# Nanobody mutations against a bacterial T9SS C-terminal target domain-containing protein

The target is a bacterial T9SS C-terminal target domain-containing protein: MLSVKPISENIPNEFQLYQNYPNPFNPSTEIKFSIPNDVHVNIRIYNLTGEEVLTLLDEDKTTGYYSIIFEGSNFASGVYFYKLEAGSFSDVKKMVLIK

The starting nanobody, numbered sequentially rather than by an antibody scheme: QVQLVESGGGLVQAGGSLRLSCAASGFTSPIMLAAWYRQAPGKEREWVAAIVIDDGLTKYADSVKGRFTISRDNAKNTVYLQMNSLKPEDTAVYYCYVLASGKYWGQGTQVTVSA

In silico complex, binder last:
């Protein structure tokens, strides 16, 4: 008998943007997010003035848990924000770069 | 129906003070950052000051350090800009900016500083 198990642990039931780790970071940090259905996703980085300084991700994603690295080497130390937009879902988190 | 309403602008003599307010309403997600920008006639809009809402960290443009203070009252969902020792070069339309689930701008309030 083949046991066919839904990958419920690998299939998120909601959109979620996780707090980056490490935080504070130097110079790289991991941003995790979950996508419960196929959707176009973008992640944008904002500086302390509220200005977008990088589009980190802008592509179609299937259902799943995802991870992407933000490389801070070319950015000044300070407070940044990362925003996830996925369909009608959006969320913003704060991260702190300390070089 | 997100709304940012600025108030407190006006005409003031050099050396004087004004306090700008930006009242935020209709937000369903947390406000992460508030800022003030300004635009003088014939110039591009420039950043003036910012405050990180959760911890109160502030930053200022060099041209206003020591004269301007940004603050917030989270209970009132309101951000303030206290402007002291005003100079004619501070004359501009001042805009409230908020970063939350999106970017939001107020319509601006005029500040005019006469010599």
């Amino acid at each position: 008998m083949l046991s066919v198990k839904p990958i419920s642990e690998n299939i998120p039931n909601e959109f979620q943007l996780y707090q980056n780790y490490p935080n504070p970071f130097n110079p790289s940090t991991e941003i995790k997010f979950s996508i419960p259905n196929d959707v176009h996703v973008n992640i944008r980085i904002y500086n302390l003035t509220g200005e977008e300084v990088l589009t980190l991700l802008d592509e179609d994603k299937t259902t799943g848990y995802y991870s992407i690295i933000f490389e801070g080497s070319n950015f000044a130390s300070g407070v940044y924000f990362y925003k996830l937009e996925a369909g009608s879902f959006s969320d913003v988190k704060k991260m702190v770069l300390i070089k | 129906q997100v709304q940012l309403v600025e108030s407190g602008g006006g005409l003031v003599q050099a050396g004087g003070s004004l306090r700008l307010s930006c009242a935020a309403s209709g937000f369903t997600s947390p406000i992460m950052l508030a800022a003030w920008y300004r635009q003088a006639p014939g110039k591009e809009r420039e950043w003036v000051a910012a405050i990180v809402i959760d911890d109160g960290l502030t930053k200022y443009a060099d041209s206003v350090k020591g004269r301007f203070t940004i603050s917030r009252d989270n209970a009132k969902n309101t951000v303030y800009l206290q402007m002291n020792s005003l100079k004619p070069e501070d004359t501009a339309v001042y805009y409230c900016y908020v970063l939350a689930s999106g970017k939001y701008w107020g319509q601006g309030t005029q500040v005019t500083v006469s010599a």

All structures and outcomes here are computed predictions, not experimental measurements.

## The target's Lys94 and its Thr49–Gly50 segment

Trial 1. Predicted binding after the nanobody mutation Asp54Asn is much weaker. In the starting design, our first template, Asp54 of CDR2 forms a salt bridge with the target's Lys94. Asparagine is almost the same size but neutral, and it only grazes the lysine, so the charge is probably what matters.

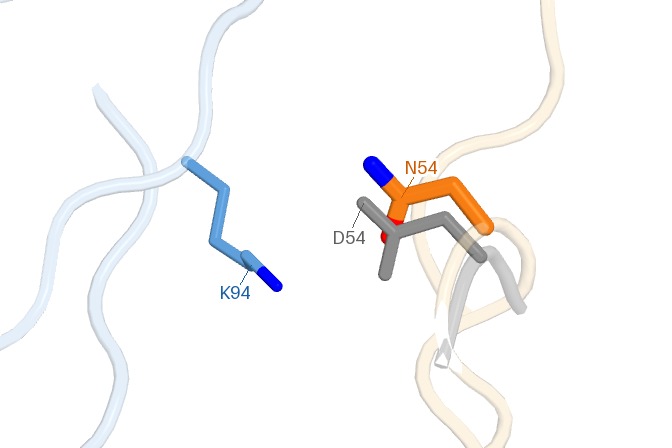
Asp54Asn, with the old side chain in gray, the new one in orange and the target's Lys94 in blue. The close-ups each come from a single predicted structure, whose polar contacts are dashed; some don't hold up in repeat predictions, and the text doesn't count them.

Trial 2. The change is Tyr97Gln in CDR3, and the modelled hold on the target is far looser. Tyr97 rests against the target's Gly50 and hydrogen bonds to its backbone, whereas glutamine hardly reaches that loop. The binder's Lys103 leaves the target's Tyr46 to bond with the Gly50 backbone, but this apparently cannot replace a ring lying against an exposed glycine.

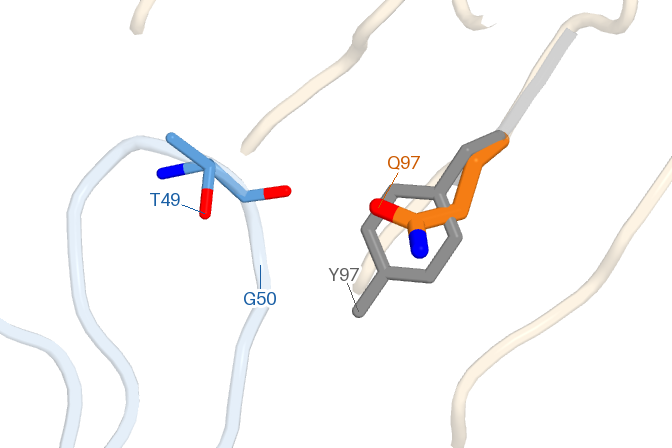
Tyr97Gln beside the target's Thr49 and Gly50.

## Around the target's Phe81 and Val92

Trial 3. Compared with the template, the binder carrying Leu33Trp/Ser101Thr shows a large loss of predicted affinity. Leu33 in CDR1 sits against the target's Leu48 and Phe81, and Ser101 in CDR3 makes a backbone hydrogen bond to the target's Ser90. The variant cannot be placed reliably, so there are no new contacts to read. I suspect the bulky tryptophan, though neither mutation is tested alone.

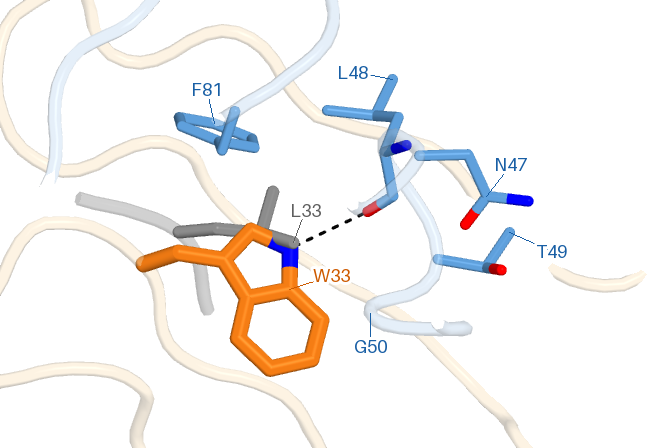
Leu33Trp with the target's Leu48, Thr49, Gly50 and Phe81.

Trial 4. I'd call Met32Ala/Asp55Glu about neutral for predicted binding, and the template stays. Met32 in CDR1 covers the target's Phe81, Val92 and Lys93, while alanine keeps only Phe81. In CDR2, Glu55 preserves the salt bridge that Asp55 makes with the target's Lys94. Both positions may tolerate a change in length, or the two effects may cancel.

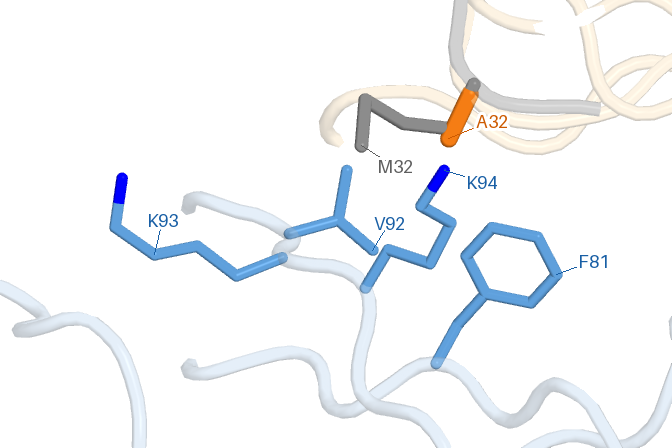
Met32Ala facing the target's Phe81, Val92 and Lys93.

Trial 5. Binding after Met32Phe/Asp54Gln is predicted to be much weaker. Of methionine's partners on the target, Phe32 retains only Val92, and Gln54 has no lasting contact at all. Losing the salt bridge could be enough, as trial 1 suggests, so this says little about the phenylalanine.

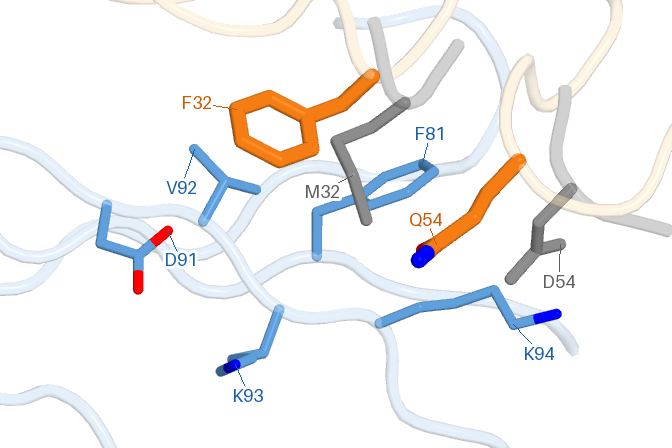
Met32Phe/Asp54Gln with the target's Phe81, Val92, Lys93 and Lys94.

Trial 6. With Asp55Ser/Ala100Pro, the computed hold on the target is looser. Ser55 gives up the salt bridge and just brushes the target's Lys94. In CDR3, Pro100 settles against the target's Val92, which alanine scarcely reaches. However, the binder's Ser101 loses its backbone hydrogen bond to the target's Ser90, and Lys103 comes off the target's Tyr46. Proline restricts the backbone and may reshape CDR3, but either mutation could be responsible.

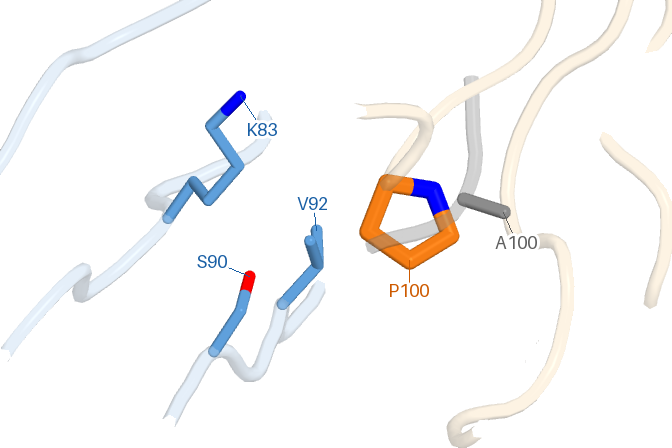
Ala100Pro near the target's Lys83, Ser90 and Val92.

## The target's Leu48 loop and the neighboring strands

Trial 7. Against the template, Val52Gln/Tyr97His shows a large drop in expected affinity. Val52 in CDR2 touches the target's Phe81, while glutamine instead reaches the target's Leu48 and Val79 and hydrogen bonds to Lys94. The binder's Leu33 also picks up the target's Thr49. His97, like glutamine before it, loses both the packing and the hydrogen bond at the target's Gly50, which plausibly outweighs those additions.

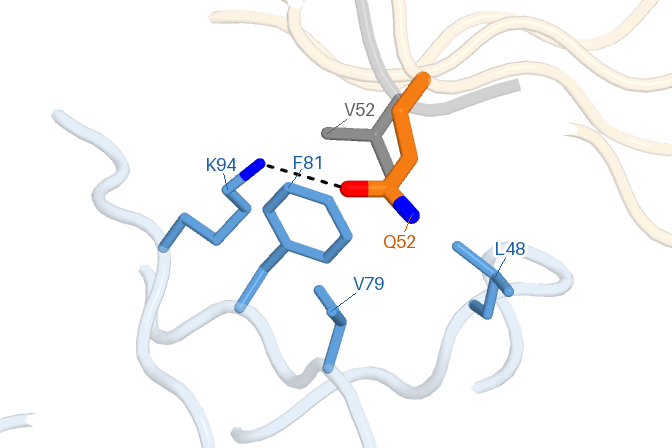
Val52Gln among the target's Leu48, Val79, Phe81 and Lys94.

Trial 8. I'd call Leu99Asp a heavy loser for predicted binding. Leu99 in CDR3 lies against the rings of the target's Tyr46 and Phe81. With aspartate the binder docks differently, and Asp99 meets the target's Leu48 and Gly78 and hydrogen bonds to the backbone of Val79. Burying a charge against aromatic rings is costly, which would explain the move.

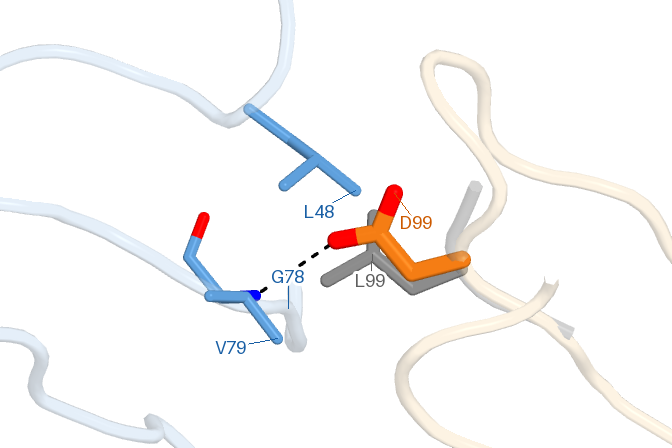
Leu99Asp, with the old binder laid onto the new pose, near the target's Leu48, Gly78 and Val79.

Trial 9. Modelled binding after Ala50Phe/Leu99Met is far weaker. In the template, Ala50 of CDR2 only skims the target's Leu48, while Leu99 engages the target's Tyr46 and Phe81. No trustworthy arrangement emerges for the variant, so contacts cannot explain the result. Phenylalanine may not fit at position 50, but the methionine could also contribute.

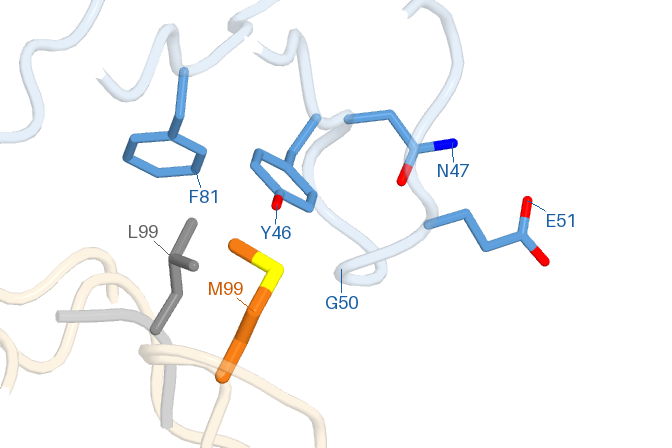
Leu99Met with the target's Tyr46, Gly50 and Phe81.

Trial 10. The change is Ala35Thr in CDR1, and the predicted hold on the target is tighter. Alanine is only in marginal contact with the target's Thr49, whereas threonine sits properly against it. A slightly larger side chain seems to fill a small gap without displacing its neighbors. This design becomes the template.

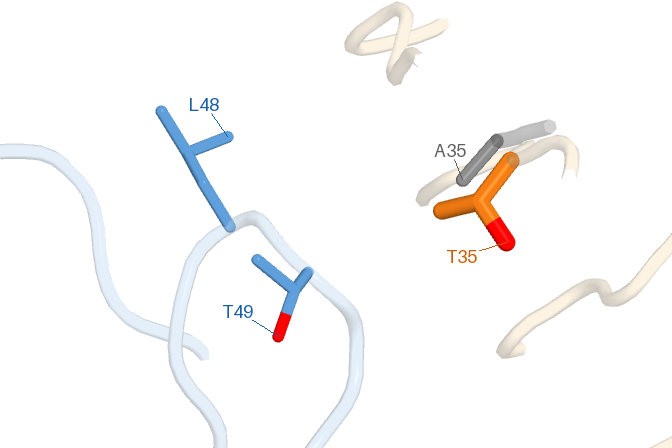
Ala35Thr next to the target's Leu48 and Thr49.

Trial 11. Relative to the new template, the binder carrying Ala50Val/Val52Tyr shows a steep loss of computed affinity. Ala50 now leans on the target's Leu48, and Val52 on its Phe81. With both enlarged, the binder has no dependable position on the target. Crowding is a reasonable guess, but I cannot assign it to either residue.

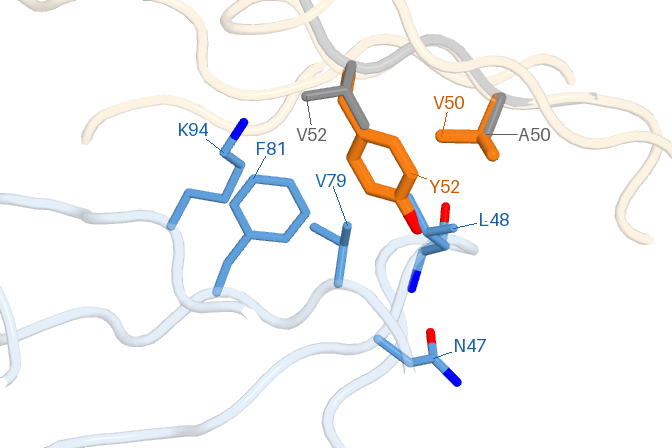
Ala50Val/Val52Tyr, laid onto the earlier design's pose, with the target's Leu48, Val79, Phe81 and Lys94.

Trial 12. I'd call Leu33Phe/Leu99Met a big loser for modelled binding. Phe33 keeps the target's Leu48 and Phe81 and adds Gly50, while Met99 keeps Tyr46 but lets go of Phe81. The binder's Val52 gains the target's Leu48, but Tyr97 loses its hydrogen bond to the target's Gly50 backbone. The new ring may intrude on that bond, and methionine may fit the aromatic patch less snugly than branched leucine.

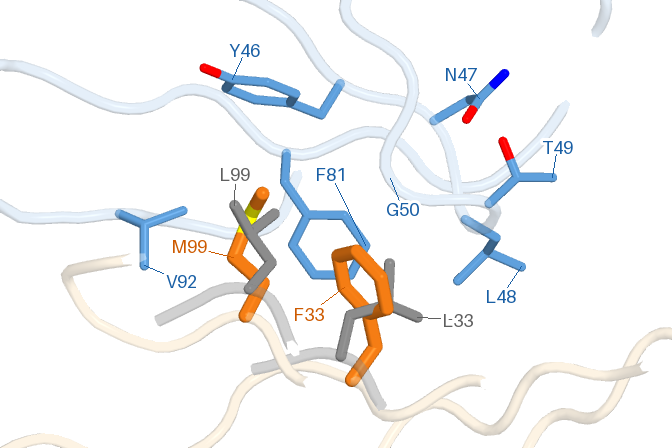
Leu33Phe/Leu99Met against the target's Tyr46, Leu48, Gly50 and Phe81.

Trial 13. Binding after Met32Tyr/Leu99His is expected to be much weaker. Tyr32 holds the target's Phe81 and Val92 but not Lys93. His99 stays on the target's Tyr46 but trades Phe81 for Gly50, bonding to that backbone as Tyr97 loses its own bond there. The binder's Ser101 switches its backbone bond from the target's Ser90 to Lys83, and Leu57 gains the target's Val79. A polar ring at 99 may drive this rearrangement, though it is not tested alone.

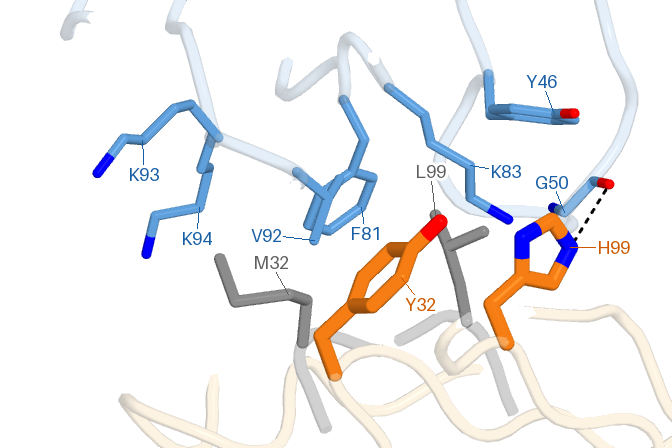
Met32Tyr/Leu99His with the target's Tyr46, Gly50, Phe81, Val92 and Lys93.

Trial 14. With Leu33Ala, the predicted grip on the target is far looser. Alanine still touches the target's Phe81 but no longer its Leu48. Other binder residues gain contacts with that target loop: Thr35 bonds to the Thr49 backbone, Ala50 meets Thr49 and Val52 meets Leu48. These apparently do not make up for a side chain that spans both loop and strand.

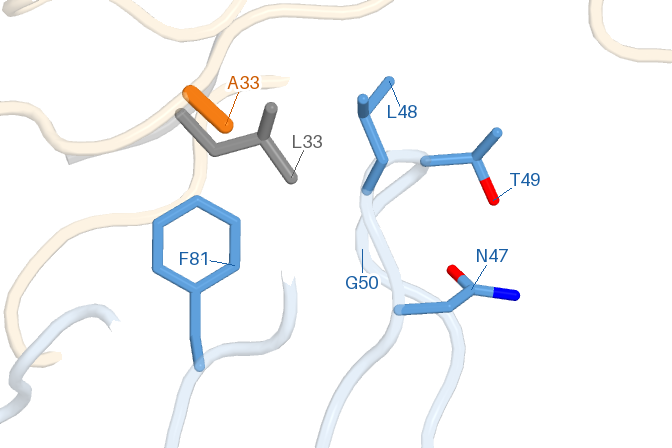
Leu33Ala beside the target's Leu48, Thr49 and Phe81.

## From the target's Leu48 across to its Ser90–Lys94 strand

Trial 15. Compared with the template, the binder carrying Ala50Ser/Gly102Asn shows a gain in predicted affinity. Ser50 keeps alanine's contact with the target's Leu48 and adds a hydrogen bond to its backbone, with very little extra bulk. In CDR3, Gly102 grazes the target's Lys83, and Asn102 extends this light contact to Glu85 and Ser90. The serine offers the more obvious explanation, but the two are not separated. Both join the template.

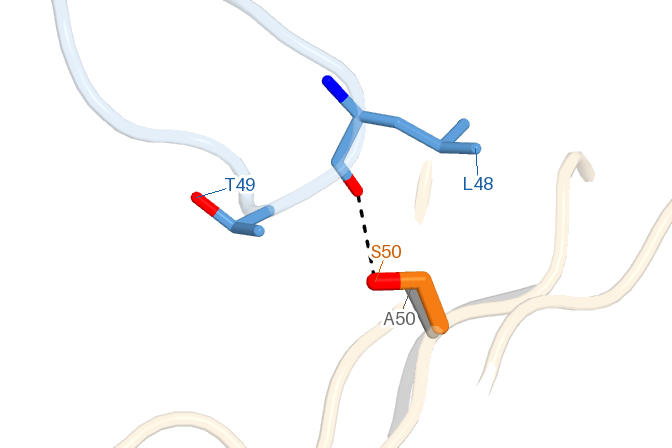
Ala50Ser next to the target's Leu48 and Thr49.

Trial 16. I'd call Met32Leu/Asp55Met a winner for predicted binding. Leu32 covers the target's Phe81, Val92 and Lys93, as methionine does. Met55 swaps the salt bridge for packing against the target's Val79 and Lys94, whose long hydrocarbon stem suits a nonpolar partner while Asp54 still pairs with its charge.

Elsewhere, the binder's Ser101 gains a backbone-to-backbone hydrogen bond with the target's Asp91, and Asn102 bonds to the target's Lys83 and rests on Ser90. Some packing disappears: that of the binder's Val52, Leu99 and Ser101 with the target's Phe81, Val92 and Ser90, respectively. Neither mutation can take sole credit, and both are carried forward.

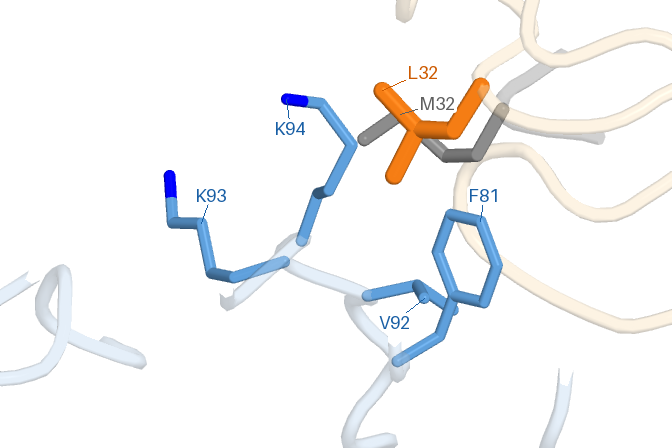
Met32Leu facing the target's Phe81, Val92, Lys93 and Lys94.

Trial 17. Computed binding after Ser50Thr is weaker. Threonine keeps both the packing and the backbone hydrogen bond at the target's Leu48. The binder's Leu57 gains contact with that leucine, while Lys103 loses the target's Tyr46. These contacts do not clearly explain the loss, although the extra methyl may be awkward in a tight space.

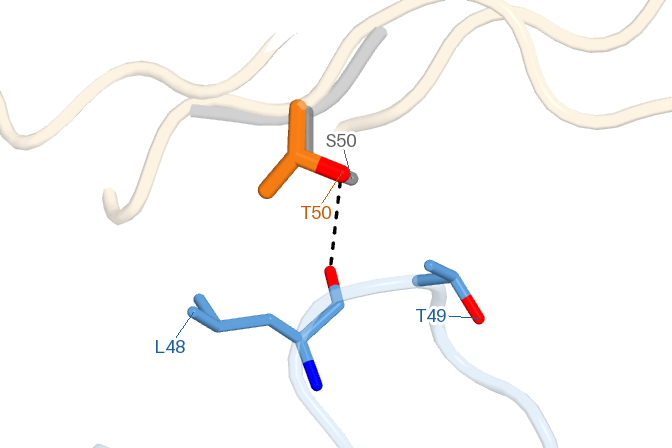
Ser50Thr with the target's Leu48 and Thr49.

Trial 18. The change is Leu32Tyr/Leu99Phe, and the modelled hold is much looser. Tyr32 again keeps the target's Phe81 and Val92 but misses Lys93, while Phe99 retains Tyr46 and Phe81 and adds Val92. The binder's Ser101 exchanges its backbone bonds with the target's Ser90 and Asp91 for a bond to Lys83, and Asn102 loses its hydrogen bond to Ser90. The larger rings may push CDR3 off that strand.

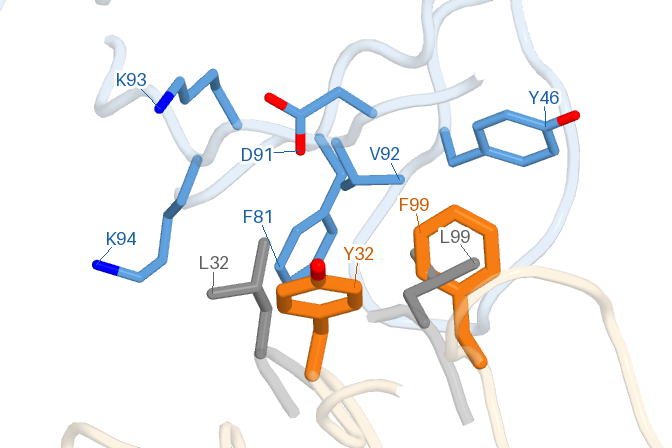
Leu32Tyr/Leu99Phe with the target's Tyr46, Phe81, Asp91, Val92 and Lys93.

## The interface as a whole

The best design is the one from trial 16. It carries Met32Leu/Ala35Thr/Ala50Ser/Asp55Met/Gly102Asn and is predicted to bind far better than the start, with a confidently modelled interface.

Its sequence: QVQLVESGGGLVQAGGSLRLSCAASGFTSPILLATWYRQAPGKEREWVASIVIDMGLTKYADSVKGRFTISRDNAKNTVYLQMNSLKPEDTAVYYCYVLASNKYWGQGTQVTVSA

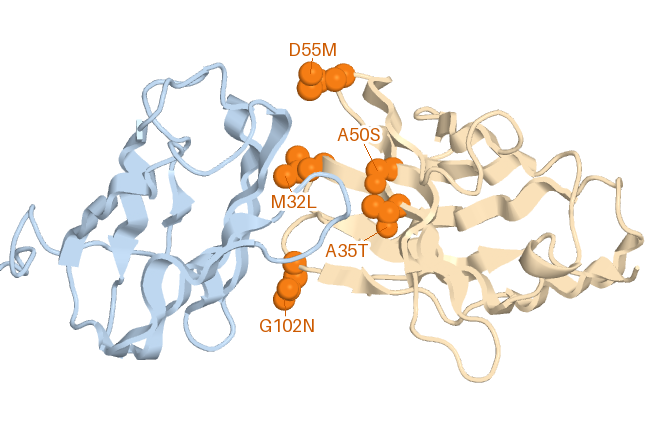
The final complex, with the target in pale blue, the binder in pale orange and the side chains that differ from the start as orange spheres.

The predictions favor leucines at binder positions 32, 33 and 99, gathered around the target's Phe81 and reaching Val92, Leu48 and Tyr46, respectively. Position 32 looks the most forgiving. Along the target's Leu48–Gly50 loop, they favor small hydroxyl side chains at 35 and 50, with Tyr97 bonded to the target's Gly50 backbone. The framework residues Tyr37 and Trp47 also contact the target's Thr49, though they are never varied.

At the target's Lys94, the predictions favor a negative charge at 54, while 55 can be nonpolar. In the best design, CDR3 lies along the target's Ser90 and Asp91, held by the Ser101 backbone and a polar Asn102.

The clearest things to avoid are neutralizing Asp54, replacing Tyr97 with a shorter polar residue, shrinking Leu33 and putting an acid at 99. At 50, even threonine fares worse than serine. Aromatic rings at 32, 33, 50, 52 or 99 and proline at 100 also accompany weaker predicted binding, but always alongside a second mutation, so their individual costs remain uncertain.